Nanobody variants against an AlpA family transcriptional regulator

The target is an AlpA family transcriptional regulator from Oxalobacteraceae: MNQPKKFLRLPAVIDIVGIQRTAIYERIKAGNFPKPISLGPRAVVWDSTEIASWQEDCIASARSPTPT

The starting nanobody, numbered sequentially like the target, is: QVQLVESGGGLVQAGGSLRLACIASGRTSSIKVTAWFRQAPGKEREFVAAIDLIRGDTYYGESVKGRFTISRDNAKNTVYLQMNRLKPEDTAVYFCAASFLNFIPVADEGKYEFWGQGTQVTVSS

Folding the sequences together gives this model.
Amino acid sequence: MNQPKKFLRLPAVIDIVGIQRTAIYERIKAGNFPKPISLGPRAVVWDSTEIASWQEDCIASARSPTPT
Amino acid sequence: QVQLVESGGGLVQAGGSLRLACIASGRTSSIKVTAWFRQAPGKEREFVAAIDLIRGDTYYGESVKGRFTISRDNAKNTVYLQMNRLKPEDTAVYFCAASFLNFIPVADEGKYEFWGQGTQVTVSS
């Protein structure tokens, strides 16, 4: 059963993912975190389903040995 | 199971252009990110560019930003690297890499599960 999507402001994102503002934006630049959605000039939000997908990918990456 | 084959490498004069292609086969619908890396003789492998196949976002290494463009053709399961204003410093073997994981640090070569064999690009002065 799908829940309605939530738009999350940065403080809620920080609380959910456990990393600071600076680290979030560094990860966005590196492709390592979902980009925010702009609702206006100073209104950025994150899609809660993309945050959840990111968490799942982090868990999968940490539990899979990197081939080298 | 994914196979990646690079093409389009060769010899070009400085200032010239080349277009590389990375053709994927196998479980191509599962690929979330495709990237290009390069390795010059005696140097460590360097991140060149990446494209997020889900959202279309692109990422570039600082040494190629503004000169190289990564793009895709989903119908052909192909990712392209357009290389303009080539310099002798761009001489390297170029590798295509792919991952089934989204939101990886795209410049970290250790995060890519599938790799092509590489194609030589040589830029003469």

Every structure and binding effect described here is computed, and none has been measured.

Does D57G/L101E/F103K impair binding of the starting nanobody to the target?

Prediction: Yes, binding is impaired. The swaps remove an acid from CDR2 and put charges in place of two hydrophobic CDR3 residues. Neither version settles into a reliable pose, so contacts cannot explain the drop. The starting sequence remains the working design, the best so far and the base for the next mutant.

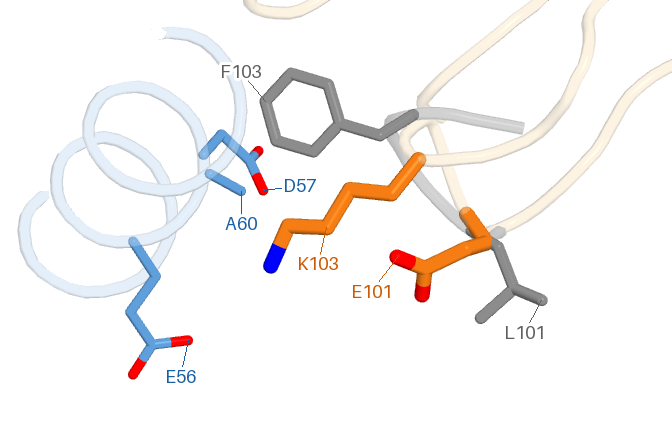
F103K and L101E near target E56, D57 and A60, with the old binder laid onto the new pose, old side chains in gray, new ones in orange and target residues in blue. Throughout, dashed lines are the polar contacts of just the one model drawn; a bond that most other predictions lack is treated as absent in the text.

Should the T34M/R55Y/F103Y mutant bind worse than the working design?

Prediction: No, it should bind far better, and a well-defined pose appears. In CDR3, Y103 lies against target N32, F33, P34, S53 and W54, a patch whose rings plausibly suit an aromatic partner, and its backbone hydrogen-bonds to target D57. In CDR2, Y55 hydrogen-bonds to target E50, while M34 in CDR1 makes no lasting contact. No single swap can be credited, and all three enter the working design.

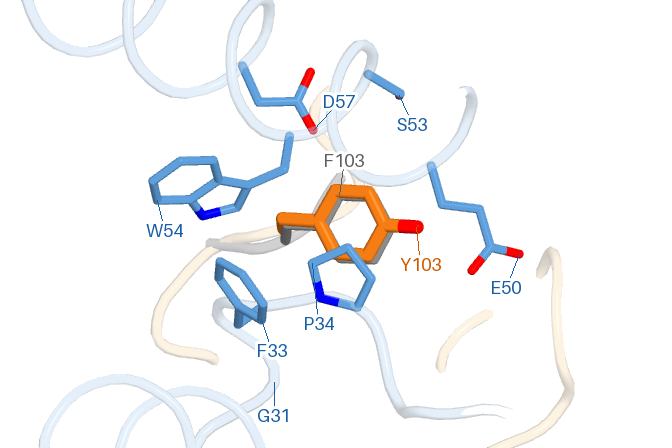
F103Y with target F33, P34, S53, W54 and D57.

Should D57W/Y103F be avoided?

Prediction: Yes, binding drops. The binder's D57 had a salt bridge to target K35, which W57 trades for packing against target P34, K35 and E50. F103 covers much the same patch as Y103 but lacks its backbone hydrogen bond to target D57. Binder Y55 also loses its hydrogen bond, and L101 leaves target D57 and S61. New contacts from binder T58 and Y59 to target K35 apparently do not compensate.

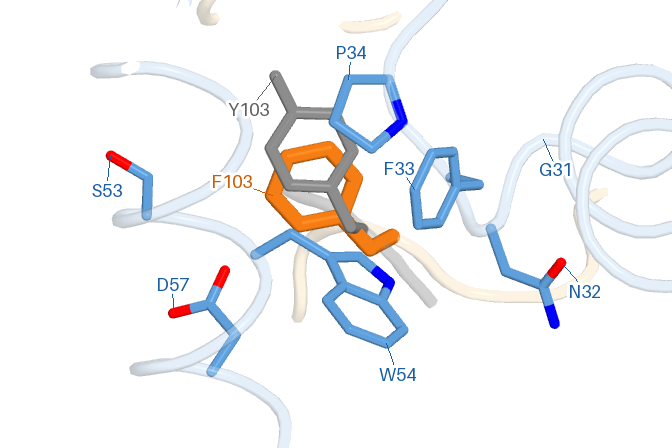
Y103F with target N32, F33, P34, W54 and D57.

Which binds more tightly, Y55N/Y59L/Y103F or the working design?

Prediction: The working design, by a wide margin. The mutant has no dependable pose. In CDR2, Y55 reached target E50 and Y59 rested on target G31. Shorter replacements may fail to span those gaps, though the effects of the three swaps cannot be separated.

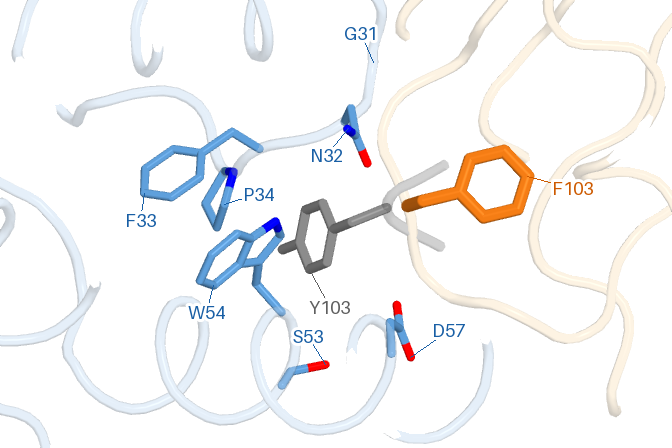
Y103F laid onto the working design's pose, near target F33, P34 and W54.

Should I prioritize D57E/Y103W/I104V when choosing binders to make?

Prediction: No, binding falls sharply, and the pose becomes uncertain. The swaps look conservative, but they lengthen the acid paired with target K35, enlarge the ring beside target W54, and trim I104, whose backbone bonds to that of target G31. The fit may depend on shape as well as chemical class.

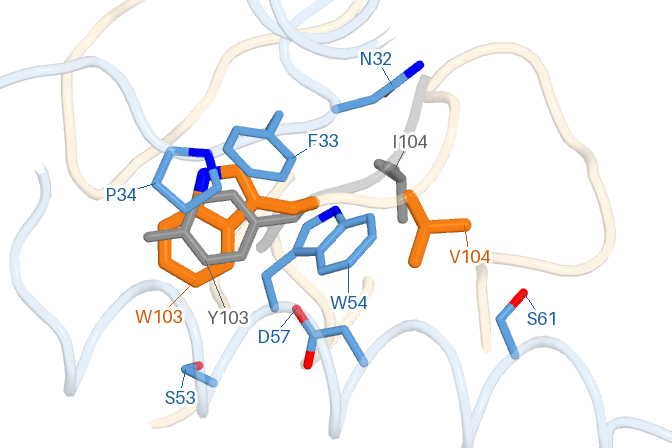
Y103W and I104V with target N32, F33, P34 and W54.

Does D57N/Y103F/K111E lose or gain affinity?

Prediction: It loses affinity, and the nanobody docks differently. Neutral N57 cannot keep the salt bridge to target K35 and finds no steady partner. F103 moves to target I28, K35 and P36, with a backbone hydrogen bond to target Y25. In CDR3, K111 only grazed target S61, whereas E111 pairs with target R21. This new salt bridge belongs to a less favored arrangement.

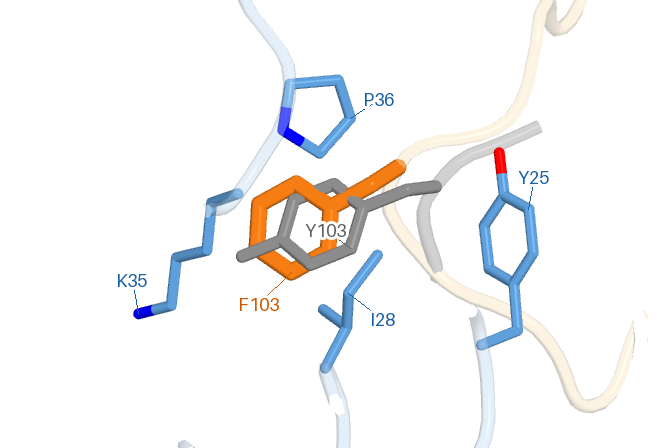
Y103F near target Y25, I28, K35 and P36, with the old binder laid onto the new pose.

Does L101R/N102S/Y103G impair binding?

Prediction: Yes, severely, and no clear pose remains. L101 lay against target D57 and S61, and the backbones of N102 and Y103 bonded to target D57. Glycine removes the ring that covered the patch around target F33 and W54 and adds flexibility, a likely cost even without the other swaps.

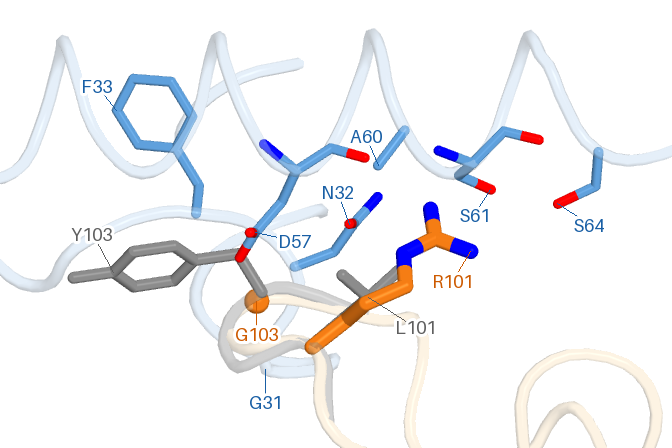
Y103G and L101R laid onto the working design's pose, near target F33, D57 and S61.

Should D57T/Y59E/Y103F bind worse than the working design?

Prediction: Yes, much worse, with no trustworthy placement. Threonine removes the charge that paired with target K35, and glutamate replaces the ring resting on target G31. Moving the acid along CDR2 does not seem to make up for these losses.

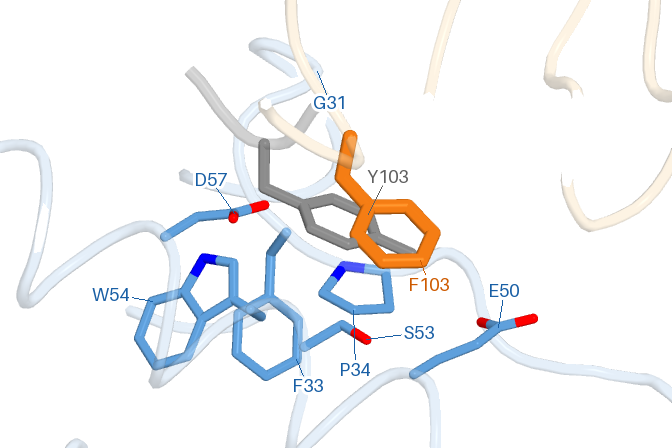
Y103F with target G31, F33, P34 and W54.

Should Y55R/Y59L/Y103F be avoided?

Prediction: Yes, binding drops steeply. Arginine could in principle replace the hydrogen bond from Y55 to target E50 with a salt bridge, but the mutant yields no convincing pose. It shares Y59L/Y103F with an earlier mutant that fared similarly, so suspicion falls on that pair.

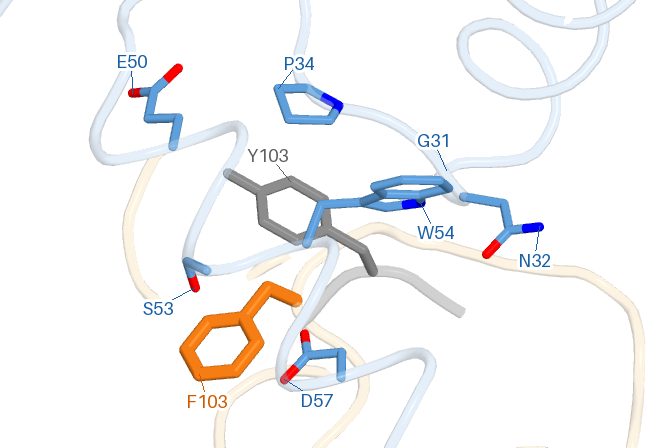
Y103F laid onto the working design's pose, near target P34, S53 and W54.

Which binds more tightly, D57W/N102F/I104N or the working design?

Prediction: The working design, by far. The mutant, whose pose is unresolved, gives up the acid facing target K35 and alters two residues whose backbones bond to target D57 and G31. Side-chain swaps can preserve such bonds in principle, so an effect on the shape of CDR3 is one possible explanation.

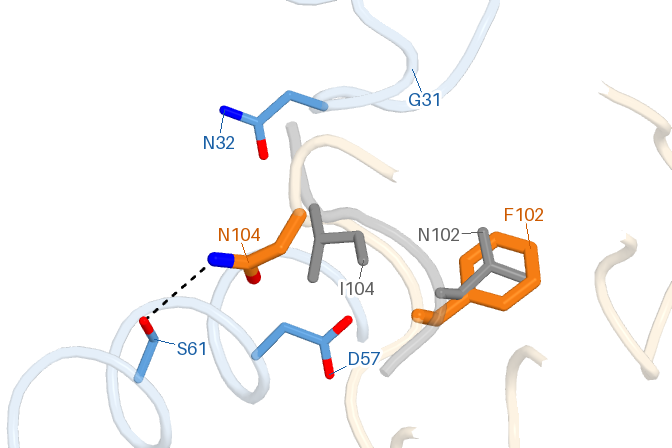
I104N and N102F with target G31, N32, D57 and S61.

Should I prioritize Y55R/N102R/Y103F?

Prediction: Yes, binding rises. R55 turns the hydrogen bond to target E50 into a salt bridge and also bonds to the backbone of target K35 and P36. R102 keeps the backbone bond to target D57 and adds its own salt bridge to target E50. F103 stays on the aromatic patch, gaining a backbone bond to target N32, and binder Y59 now reaches target K35.

Y55R/Y103F also appeared in a much weaker mutant, so gaining R102, keeping Y59, or both probably make the difference. All three swaps enter the working design, restoring the original residues at 55 and 103.

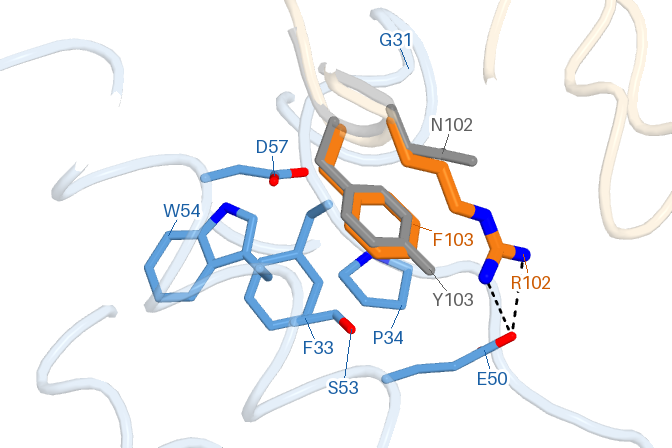
Y103F and N102R with target F33, P34, E50, W54 and D57.

Does L101R/R102K lose or gain affinity?

Prediction: It loses a great deal, along with any firm pose. Lysine keeps the charge at 102 but lacks arginine's reach and forked hydrogen-bonding group, which may matter for target E50. Meanwhile, R101 puts a charge where leucine sat against target D57. Either swap could be responsible.

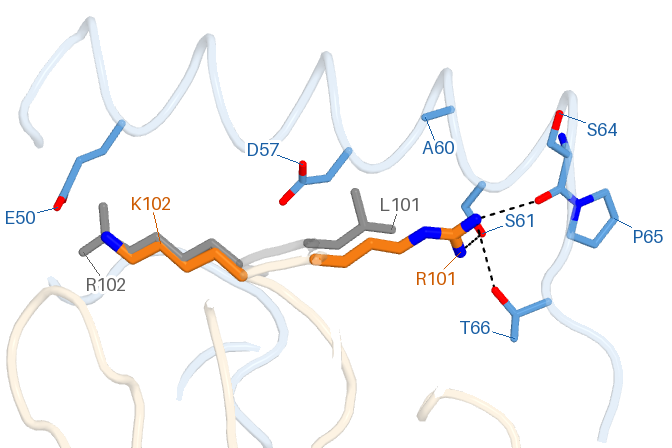
L101R and R102K with target E50, D57, A60 and S61.

Does T58Y/I104S impair binding?

Prediction: Yes, greatly, and the docking becomes unreliable. T58 in CDR2 only brushed target K35, while I104 made backbone bonds with target G31 and N32. Serine may hold that stretch of CDR3 less firmly, or tyrosine may crowd CDR2, but the contacts do not settle it.

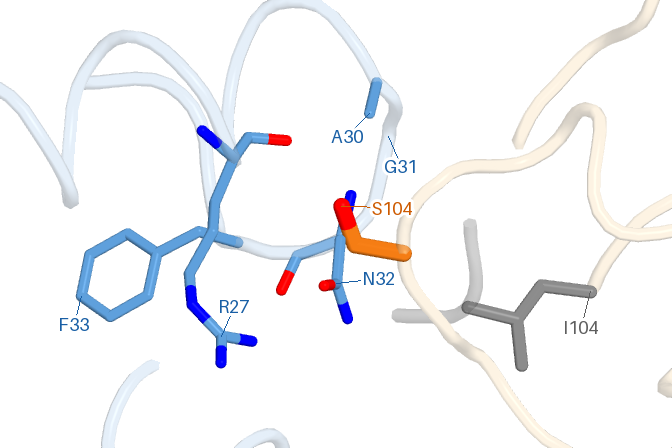
I104S laid onto the working design's pose, near target A30, G31 and N32.

Should R55H/Y59T/F103Y bind worse than the working design?

Prediction: Yes, far worse, with no credible pose. Histidine is shorter than arginine and mostly uncharged, a poor substitute in the salt bridge to target E50. Threonine removes the ring lying on target G31 and K35. Since Y103 served in an earlier working design, the CDR2 swaps are the likelier cause.

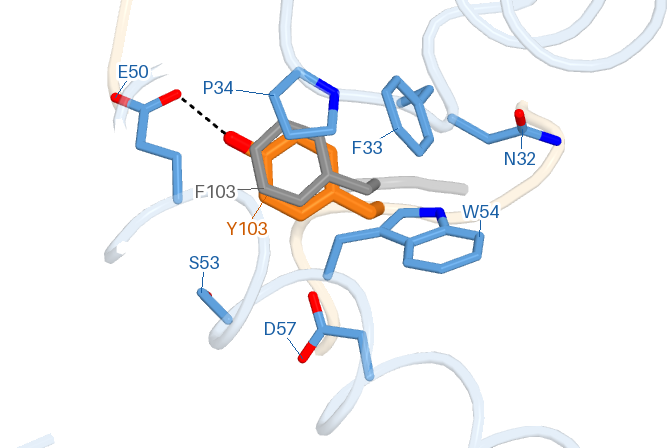
F103Y with target N32, F33, P34, S53 and W54.

Should S29D/I54P/P105L be avoided?

Prediction: Not necessarily; it is about neutral. Position 29 in CDR1 and position 54 in CDR2 have no consistent target contact before or after, and in CDR3, L105 rests on target N32 as proline did. These sites seem tolerant, but the swaps are not carried forward.

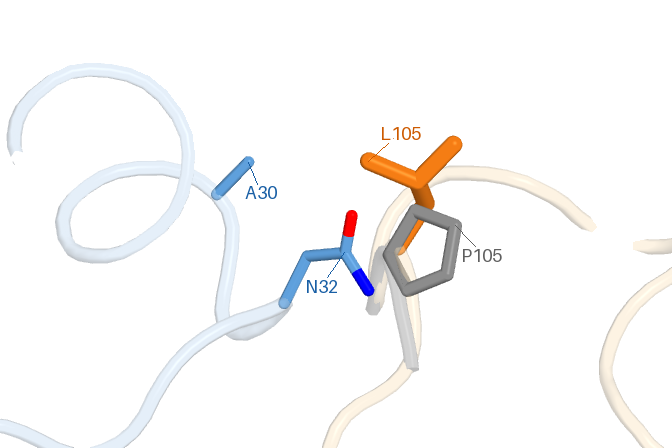
P105L with target A30 and N32.

Which binds more tightly, D57W/P105H or the working design?

Prediction: The mutant. Binder D57 now only packs against target K35, without a salt bridge, and the broad ring of W57 covers both target P34 and K35. H105 sits on target A30, whereas proline touched target N32. The gain comes despite R55 losing its bonds to the target backbone and F103 losing its bond to target N32.

D57W appeared in weaker mutants when the working design still had that salt bridge, so its value may depend on context, or H105 may supply the gain. Both swaps join the working design.

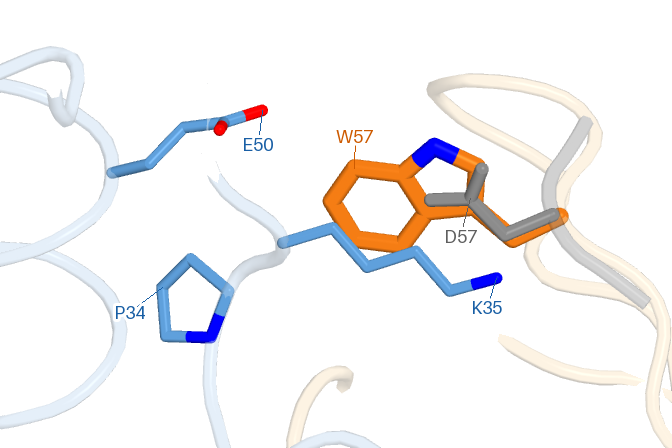
D57W with target P34, K35 and E50.

Should I prioritize W57Q/R102Y?

Prediction: No, binding falls heavily, and no definite pose emerges. Glutamine offers less surface to target P34 and K35 than tryptophan, and tyrosine cannot form the salt bridge from 102 to target E50. Both losses may contribute.

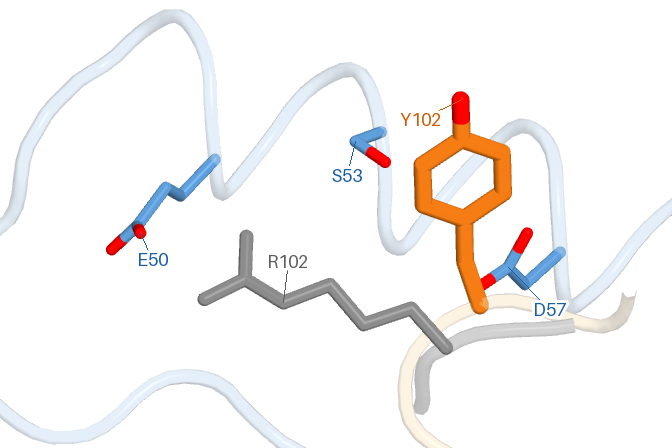
R102Y laid onto the working design's pose, near target E50, S53 and D57.

Does L101R/F103I lose or gain affinity?

Prediction: It loses affinity markedly, and its placement is uncertain. Isoleucine is hydrophobic but lacks the flat ring that spread across target F33, P34 and W54. L101R again brings no benefit, although the leucine it replaces touches the acidic target D57.

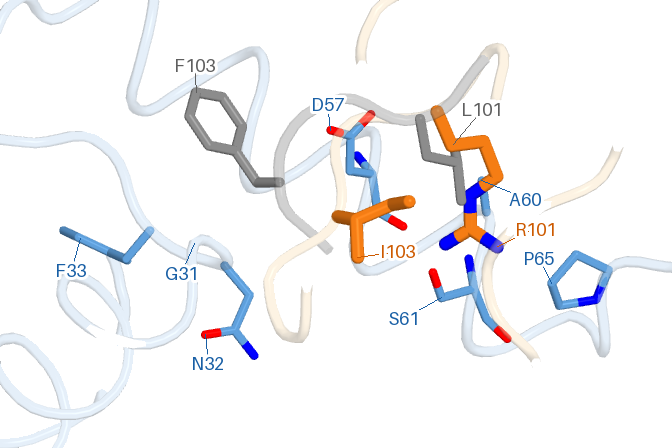
F103I and L101R laid onto the working design's pose, near target N32, F33, D57 and S61.

Does L101K/E113Y/F114Y impair binding?

Prediction: Yes, binding is impaired. L101 lay against target D57, but K101 merely skims target S61, and both R102 and F103 lose their backbone bonds to target D57. At the end of CDR3, Y113 gains only a faint contact with target P67 and Y114 stays clear. Leucine may therefore help seat the loop, and the working design keeps it.

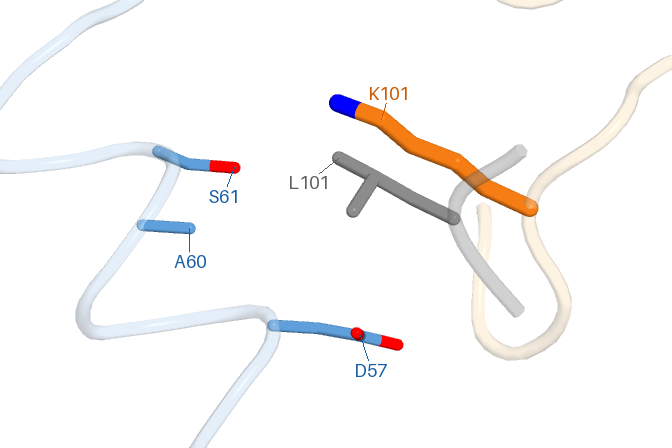
L101K with target D57, A60 and S61.

The best design overall carries T34M/D57W/N102R/P105H. It has a confidently modelled interface and is predicted to bind far better than the start: QVQLVESGGGLVQAGGSLRLACIASGRTSSIKVMAWFRQAPGKEREFVAAIDLIRGWTYYGESVKGRFTISRDNAKNTVYLQMNRLKPEDTAVYFCAASFLRFIHVADEGKYEFWGQGTQVTVSS

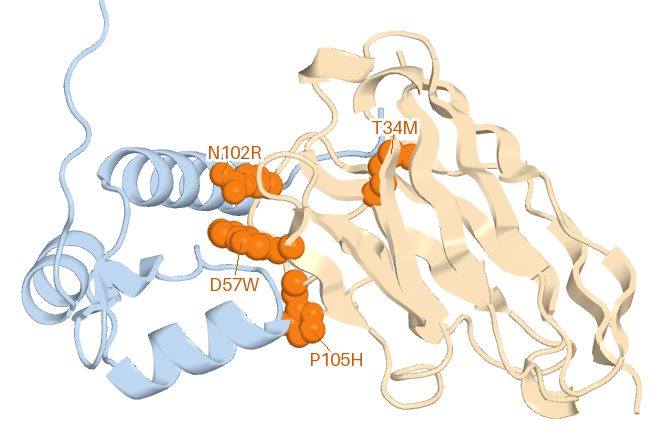
The final complex, with the target in pale blue, the binder in pale orange and side chains that differ from the start as orange spheres.

For this target, the predictions favor an aromatic ring at binder 103, phenylalanine in the best design, against target N32, F33, P34, S53 and W54. They favor arginines at binder 55 and 102 to pair with target E50, and leucine at 101 against target D57, which also bonds to the backbone at binder 102 and 103. Binder I104 and V106 add backbone bonds to target N32 and A30, with H105 resting on the latter. In CDR2, Y59 covers target G31 and K35, while W57, in this setting, covers target P34 and K35.

The predictions disfavor mutants with a charge at 101, a nonaromatic residue or tryptophan at 103, or a replacement for Y59 or I104. Because swaps always came in groups, these are patterns across mutants and do not establish the effect of any one residue.